# Mutating a nanobody against an MGMT family protein

The target is an MGMT family protein from Corynebacterium pygosceleis, or possibly one domain of it. Its site combines loops and helices, with hydrophobic side chains lying among charged ones.

Target sequence: MRRLRRASASIPEGMWASYGDVGAAIGTGARAVGTMLATGAGFTGAHRILRADGTVSEGFRWADDGDDRDPRSLLVAEGVVFTGAGRAARICRMEVDELRALISAPSPPG

Starting nanobody: DVQLVESGGGLVQPGGSLRLSCAASESDFSIYTMAWYRQGPGEQRELVAVITSRGIKKYADSVKGRFTISRDNAKNMVYLLMSNLRPEDTAVYYCNRRNSGPWGQGTQVTVSS

Here is the predicted structure of the unmutated complex.
Amino acid sequence: MRRLRRASASIPEGMWASYGDVGAAIGTGARAVGTMLATGAGFTGAHRILRADGTVSEGFRWADDGDDRDPRSLLVAEGVVFTGAGRAARICRMEVDELRALISAPSPPG
Amino acid sequence: DVQLVESGGGLVQPGGSLRLSCAASESDFSIYTMAWYRQGPGEQRELVAVITSRGIKKYADSVKGRFTISRDNAKNMVYLLMSNLRPEDTAVYYCNRRNSGPWGQGTQVTVSS
Repeated sequence: MRRLRRASASIPEGMWASYGDVGAAIGTGARAVGTMLATGAGFTGAHRILRADGTVSEGFRWADDGDDRDPRSLLVAEGVVFTGAGRAARICRMEVDELRALISAPSPPG
Repeated sequence: DVQLVESGGGLVQPGGSLRLSCAASESDFSIYTMAWYRQGPGEQRELVAVITSRGIKKYADSVKGRFTISRDNAKNMVYLLMSNLRPEDTAVYYCNRRNSGPWGQGTQVTVSS
């Protein structure tokens, strides 16, 4: 959980990563990432974690049940470009090595 | 909110170079991912290059290896260094932190012999 919270918080505004990318960066698989996001709390940037094809997971939910913000609308507002097929553009996708570097770096300035 | 002023465009020959500048008025500029977009005649606006707050850079395949995005957070500036320009790079170039507006006026780049 702690490593996943750090990974989700490390994805910059306007970028995205797949469940598999995050899994590789923290030493687990895509299914485990999805389960942890679904059952845990305290994940900043959870909406920036998408399916590998760039779509928002149909199972996506916020930790707070009262939160009804649309993940895609948030990503668009942050600068993520979506294709006509509803897929987040690969130019906005983090590489696993980039994620690893950000997770290992000192905390970003506040 | 943010006001964006693009500059540095012009008429150049194929193979030429230009450096575009984007001045942003927002004092929290350094925390945002910034991007360059372009819109050619009769075309949709397309994302060309991205630079994150942490300095990670991404490029569209059509410009990779020819364009370099950079930023100067102390001056609230974003730059696009364009090299080996081609006629298909002709477009109005815009900077923005978001895929949606408001957009600046842009700066025209024309690549023609």

Numbering is sequential along each chain rather than by an antibody scheme. All structures and binding outcomes here come from computation, not measurement. Each mutant is made from and compared with the best design so far, called the parent sequence. Mutations are always in the nanobody.

## Mutant 1

What happens with leucine in place of Arg98 and phenylalanine in place of Asn99, both in CDR3?

Prediction: Binding is expected to be far weaker. In the parent sequence, Arg98 hydrogen-bonds to the backbone of target Ala77, and Asn99 rests against target Val81. The mutant cannot be placed reliably, perhaps because neither hydrophobic replacement offers side-chain hydrogen bonds.

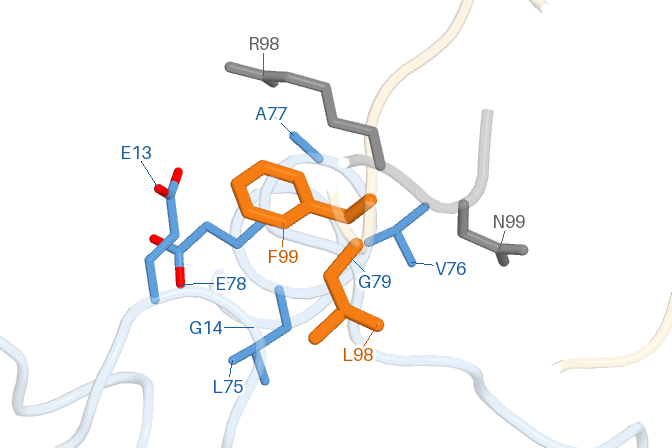
Leu98 and Phe99 are overlaid on the parent's pose near target Ala77 and Glu78, with old side chains gray, new ones orange and target residues blue. The close-ups each come from a single predicted structure, whose polar contacts are dashed; a bond that most other predictions lack is treated as absent in the text.

## Mutant 2

How does the nanobody fare with glutamine in place of Thr33 (CDR1) and alanine in place of Arg54 (CDR2)?

Prediction: Predicted affinity increases, and both mutations are carried forward. Gln33 preserves threonine's hydrogen bond to the backbone of target Glu13, while Ala54 largely gives up arginine's contact with target Leu102. Nanobody Val50 gains packing against target Met15, but Tyr32 and Thr52 lose theirs against that loop. These contacts do not readily explain the gain.

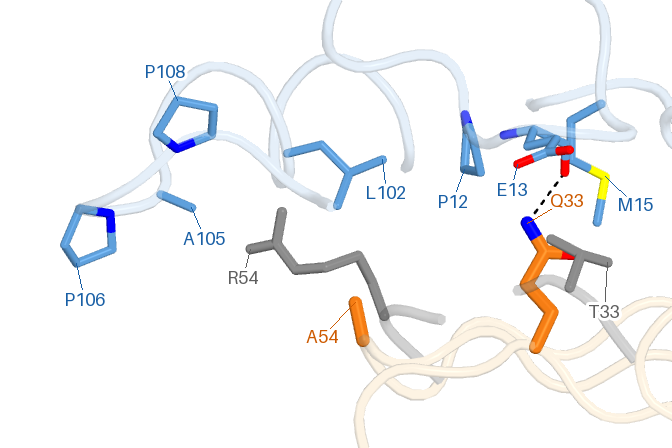
Gln33 and Ala54 are shown with target Glu13, Met15 and Leu102.

## Mutant 3

What follows from arginine in place of both Thr52 and Lys57 in CDR2?

Prediction: The pair is predicted to impair binding severely. Thr52 only grazes target Met15, as Lys57 does target Glu98, and the mutant has no dependable pose. A long, charged side chain may be a poor match for methionine, though either mutation could be responsible.

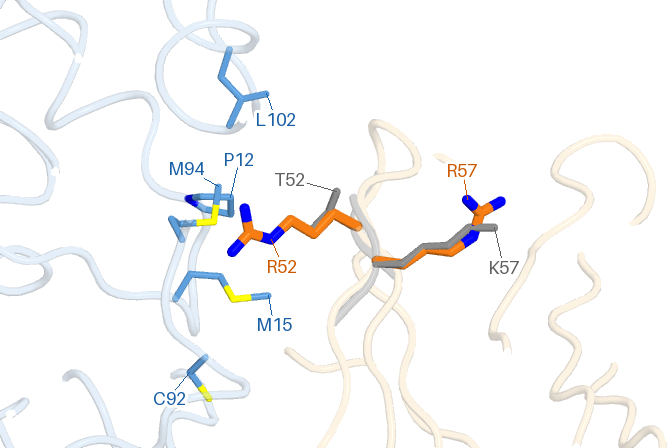
Arg52 and Arg57 are overlaid on the parent's pose near target Met15 and Met94.

## Mutant 4

What does valine in place of Thr52 do?

Prediction: This mutation is predicted to improve binding and joins the parent sequence. Valine packs against target Met15 where threonine hardly reaches it, although nanobody Val50 loses its own contact there. Exchanging a hydroxyl for a methyl keeps the shape and probably suits the nonpolar methionine better.

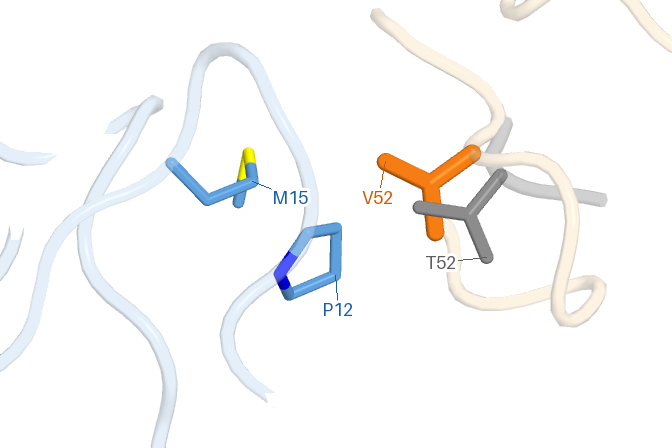
Valine in place of Thr52 is shown beside target Pro12 and Met15.

## Mutant 5

What comes of isoleucine in place of Val50 (CDR2) and tyrosine in place of Arg98?

Prediction: Predicted affinity decreases sharply. Ile50 makes fuller contact with target Ile91 than valine does. Arg98, which now hydrogen-bonds to the backbone of target Gly14 and Gly79, gives way to a ring resting on target Glu78. Losing those bonds plausibly outweighs the added packing.

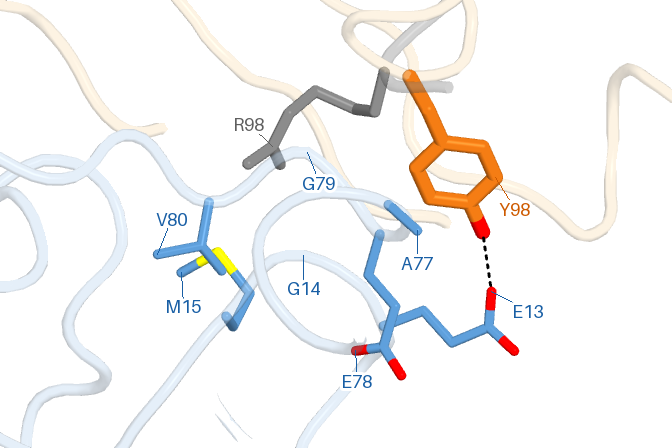
Tyrosine in place of Arg98 is shown with target Gly14, Glu78 and Gly79.

## Mutant 6

What is the effect of glycine in place of Tyr32 in CDR1?

Prediction: The mutant is far inferior by the score. Neither residue touches the target consistently, so contacts do not explain this. Glycine may loosen the loop that presents Gln33.

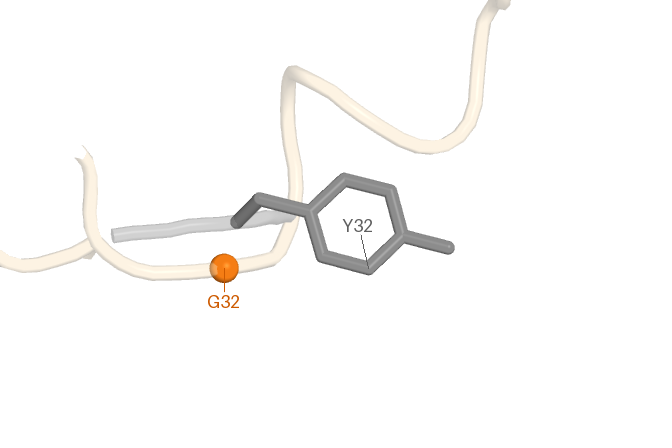
Glycine in place of Tyr32 has no target residue near enough to draw.

## Mutant 7

What happens with asparagine in place of Lys58 (CDR2) and aspartate in place of Asn99?

Prediction: A much weaker binder is expected, with no reliable pose. Lys58 packs against target Met15 and Ile91, hydrogen-bonds to the backbone of Arg93 and forms a salt bridge with Glu98. Asparagine lacks its reach and charge. Asp99 may also be repelled by target Glu13 and Glu78, which Asn99 brushes.

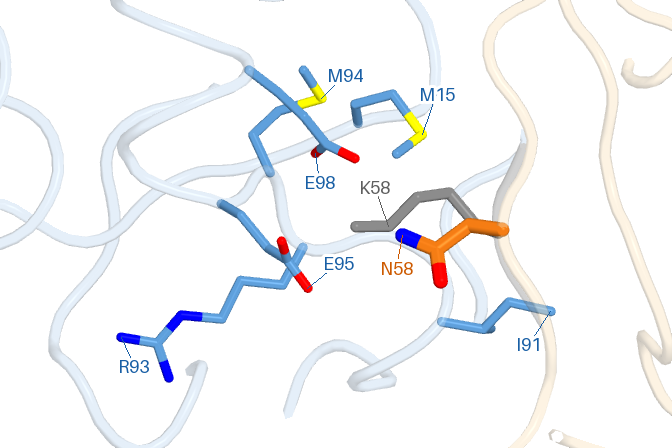
Asparagine in place of Lys58 is overlaid on the parent's pose near target Met15, Ile91, Arg93 and Glu98.

## Mutant 8

How do proline in place of Arg98 and aspartate in place of Asn99 fare?

Prediction: Together they are predicted to diminish binding greatly, and the placement becomes uncertain. Proline cannot donate arginine's hydrogen bonds to target Gly14 and Gly79. Removing a positive charge while adding a negative one probably also suits the nearby target glutamates poorly.

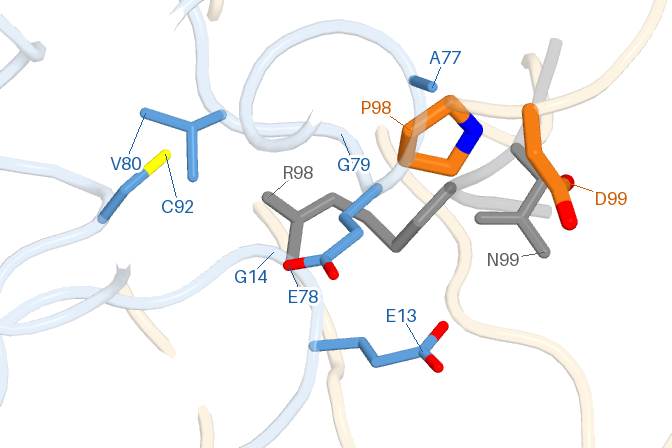
Pro98 and Asp99 are shown with target Glu13, Gly14, Glu78 and Gly79.

## Mutant 9

What follows from serine in place of Lys58 and leucine in place of Tyr59 in CDR2?

Prediction: Predicted affinity decreases steeply, and no trustworthy pose emerges. Tyr59 only skims target Ile91, so the likelier cause is serine, which is too short and uncharged to reproduce lysine's packing and salt bridge.

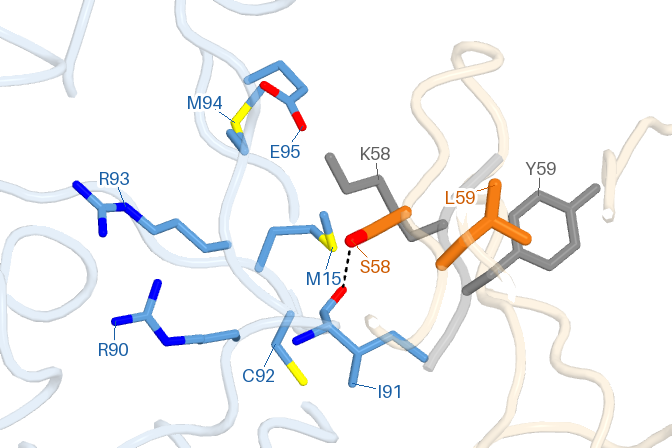
Ser58 and Leu59 are shown with target Met15, Ile91 and Arg93.

## Mutant 10

What does alanine in place of Tyr59 do?

Prediction: Predicted binding is essentially unchanged, so the parent sequence stays. Alanine, like tyrosine, makes only glancing contact with target Ile91, while nanobody Asn99 gains a hydrogen bond to the backbone of target Val76. The ring at position 59 appears dispensable.

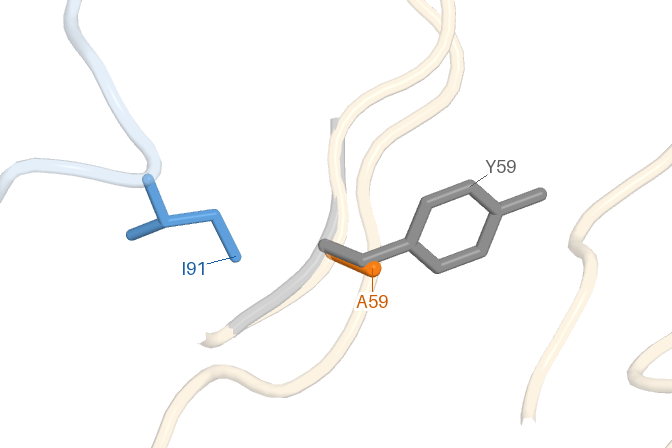
Alanine in place of Tyr59 is shown beside target Ile91.

## Mutant 11

What comes of threonine in place of Ile56 (CDR2) and glutamate in place of Tyr59?

Prediction: The mutant is expected to be a far weaker binder and lacks a convincing pose. Ile56 lies against target Glu98 and Leu102, which the smaller, more polar threonine may cover poorly. The new charge at position 59 could also contribute.

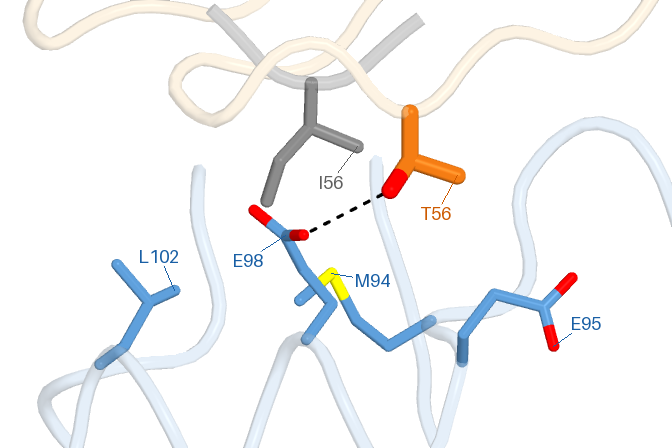
Threonine in place of Ile56 is shown with target Glu98 and Leu102.

## Mutant 12

What is the effect of tryptophan in place of Ile56?

Prediction: This mutation is predicted to impair binding greatly. Tryptophan contacts target Met94, Glu98 and Ala101 but loses Leu102, while nanobody Asn99 settles against target Glu78. Despite its wider reach, the bulky ring seems to fit less well than isoleucine.

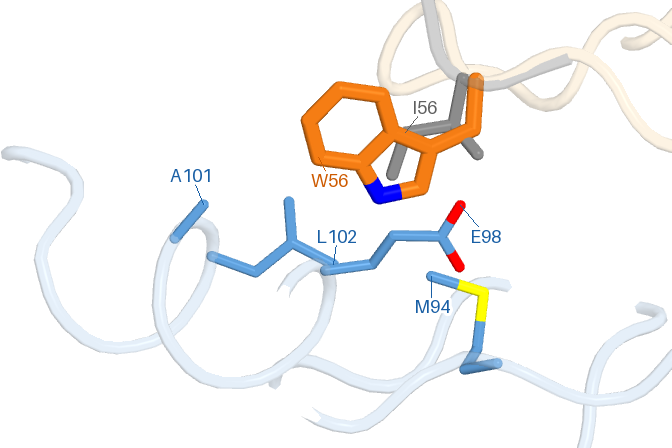
Tryptophan in place of Ile56 is shown among target Met94, Glu98, Ala101 and Leu102.

## Mutant 13

What happens with leucine in place of Val52 and histidine in place of Tyr59?

Prediction: The pair is predicted to boost binding, giving a new parent sequence. Leucine keeps valine's contact with target Met15 and extends to Met94, while histidine stays as marginal to target Ile91 as tyrosine. Added hydrophobic packing is a plausible cause, though neither mutation is tested alone.

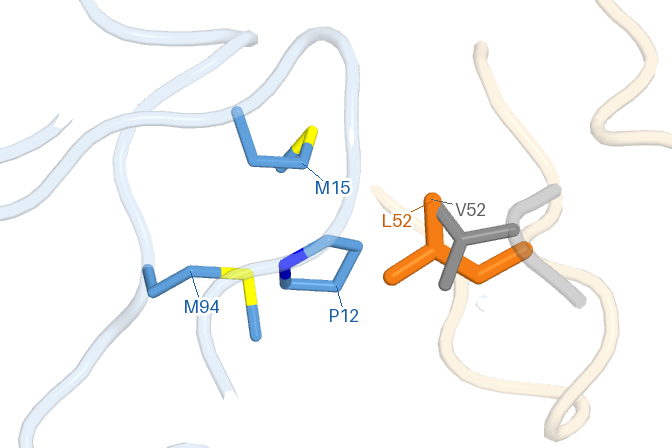
Leucine in place of Val52 is shown with target Met15 and Met94.

## Mutant 14

What does tyrosine in place of Lys58 do?

Prediction: Predicted affinity decreases greatly. Tyrosine still packs against target Met15 and Ile91, adds Met94 and Glu95, and hydrogen-bonds to the backbone of Glu95 instead of Arg93. However, the salt bridge to target Glu98 disappears, and nanobody Leu52 loses Met94. Extra aromatic packing apparently cannot replace lysine's charge and fit.

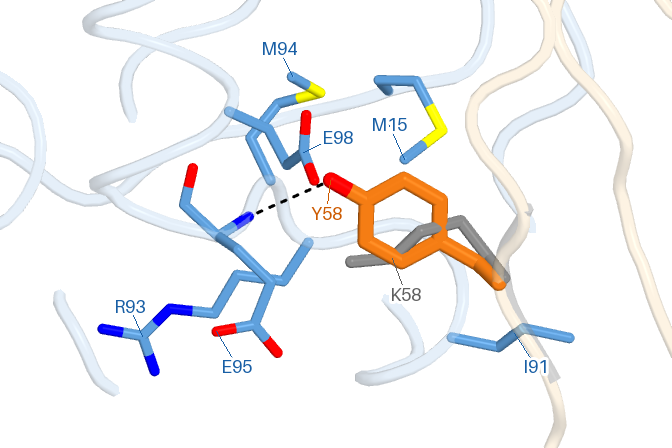
Tyrosine in place of Lys58 is shown with target Met15, Ile91, Glu95 and Glu98.

## Mutant 15

How do asparagine in place of Ile31 (CDR1) and valine in place of Leu52 fare?

Prediction: The mutant is inferior by the score. Position 31 has no lasting target contact with either residue, whereas Val52 keeps target Met15 but loses Met94. This supports the value of leucine's reach, although an indirect effect of Asn31 remains possible.

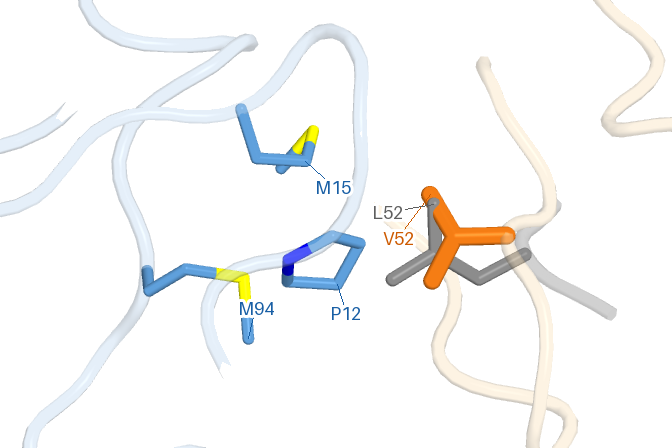
Valine in place of Leu52 is shown with target Met15 and Met94.

## Mutant 16

What follows from proline in place of Lys57 and threonine in place of Asn99?

Prediction: Predicted affinity is about the same, and neither mutation is kept. Proline, like lysine, only grazes target Glu98. Thr99 loses asparagine's packing against target Glu78, and nanobody Lys58 loses its contact with target Ile91, with little apparent cost.

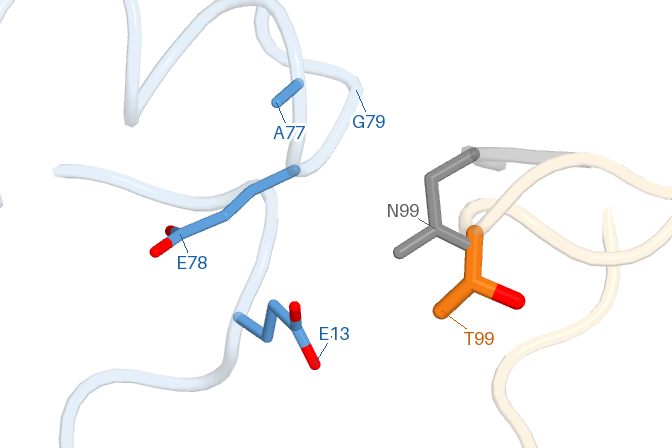
Threonine in place of Asn99 is shown near target Glu13 and Glu78.

## The best design and what this target wants

Mutant 13 is the overall best, with a confidently modelled interface and far stronger predicted binding than the start. It carries Gln33, Leu52, Ala54 and His59.

Final sequence: DVQLVESGGGLVQPGGSLRLSCAASESDFSIYQMAWYRQGPGEQRELVAVILSAGIKKHADSVKGRFTISRDNAKNMVYLLMSNLRPEDTAVYYCNRRNSGPWGQGTQVTVSS

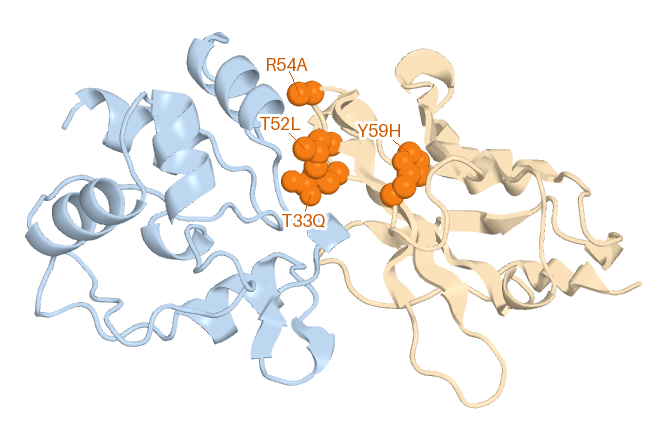
The final complex shows the target in pale blue and the nanobody in pale orange, with side chains that differ from the start as orange spheres.

The predictions favor medium-sized aliphatic side chains in CDR2: leucine at 52 against target Met15 and Met94, and isoleucine at 56 against target Glu98 and Leu102. They also favor long, positive side chains at 58 and 98. Lys58 combines packing, a backbone hydrogen bond and the salt bridge to target Glu98, while Arg98 bonds to the backbone of target Gly14 and Gly79. Every mutant altering either scores far worse, though only Lys58 is changed alone.

Around this core, nanobody Gln33 bonds to the backbone of target Glu13, and framework Leu47 covers target Val81 and Ile91. Framework Asp61 pairs with target Arg90, although nanobody Lys64 puts a like charge nearby. Positions 57, 59 and 99 tolerate some substitutions.

The predictions argue against glycine at 32, tryptophan at 56 and tyrosine at 58. Less certainly, since they appear only in pairs, they disfavor arginine at 52, threonine at 56 and aspartate at 99.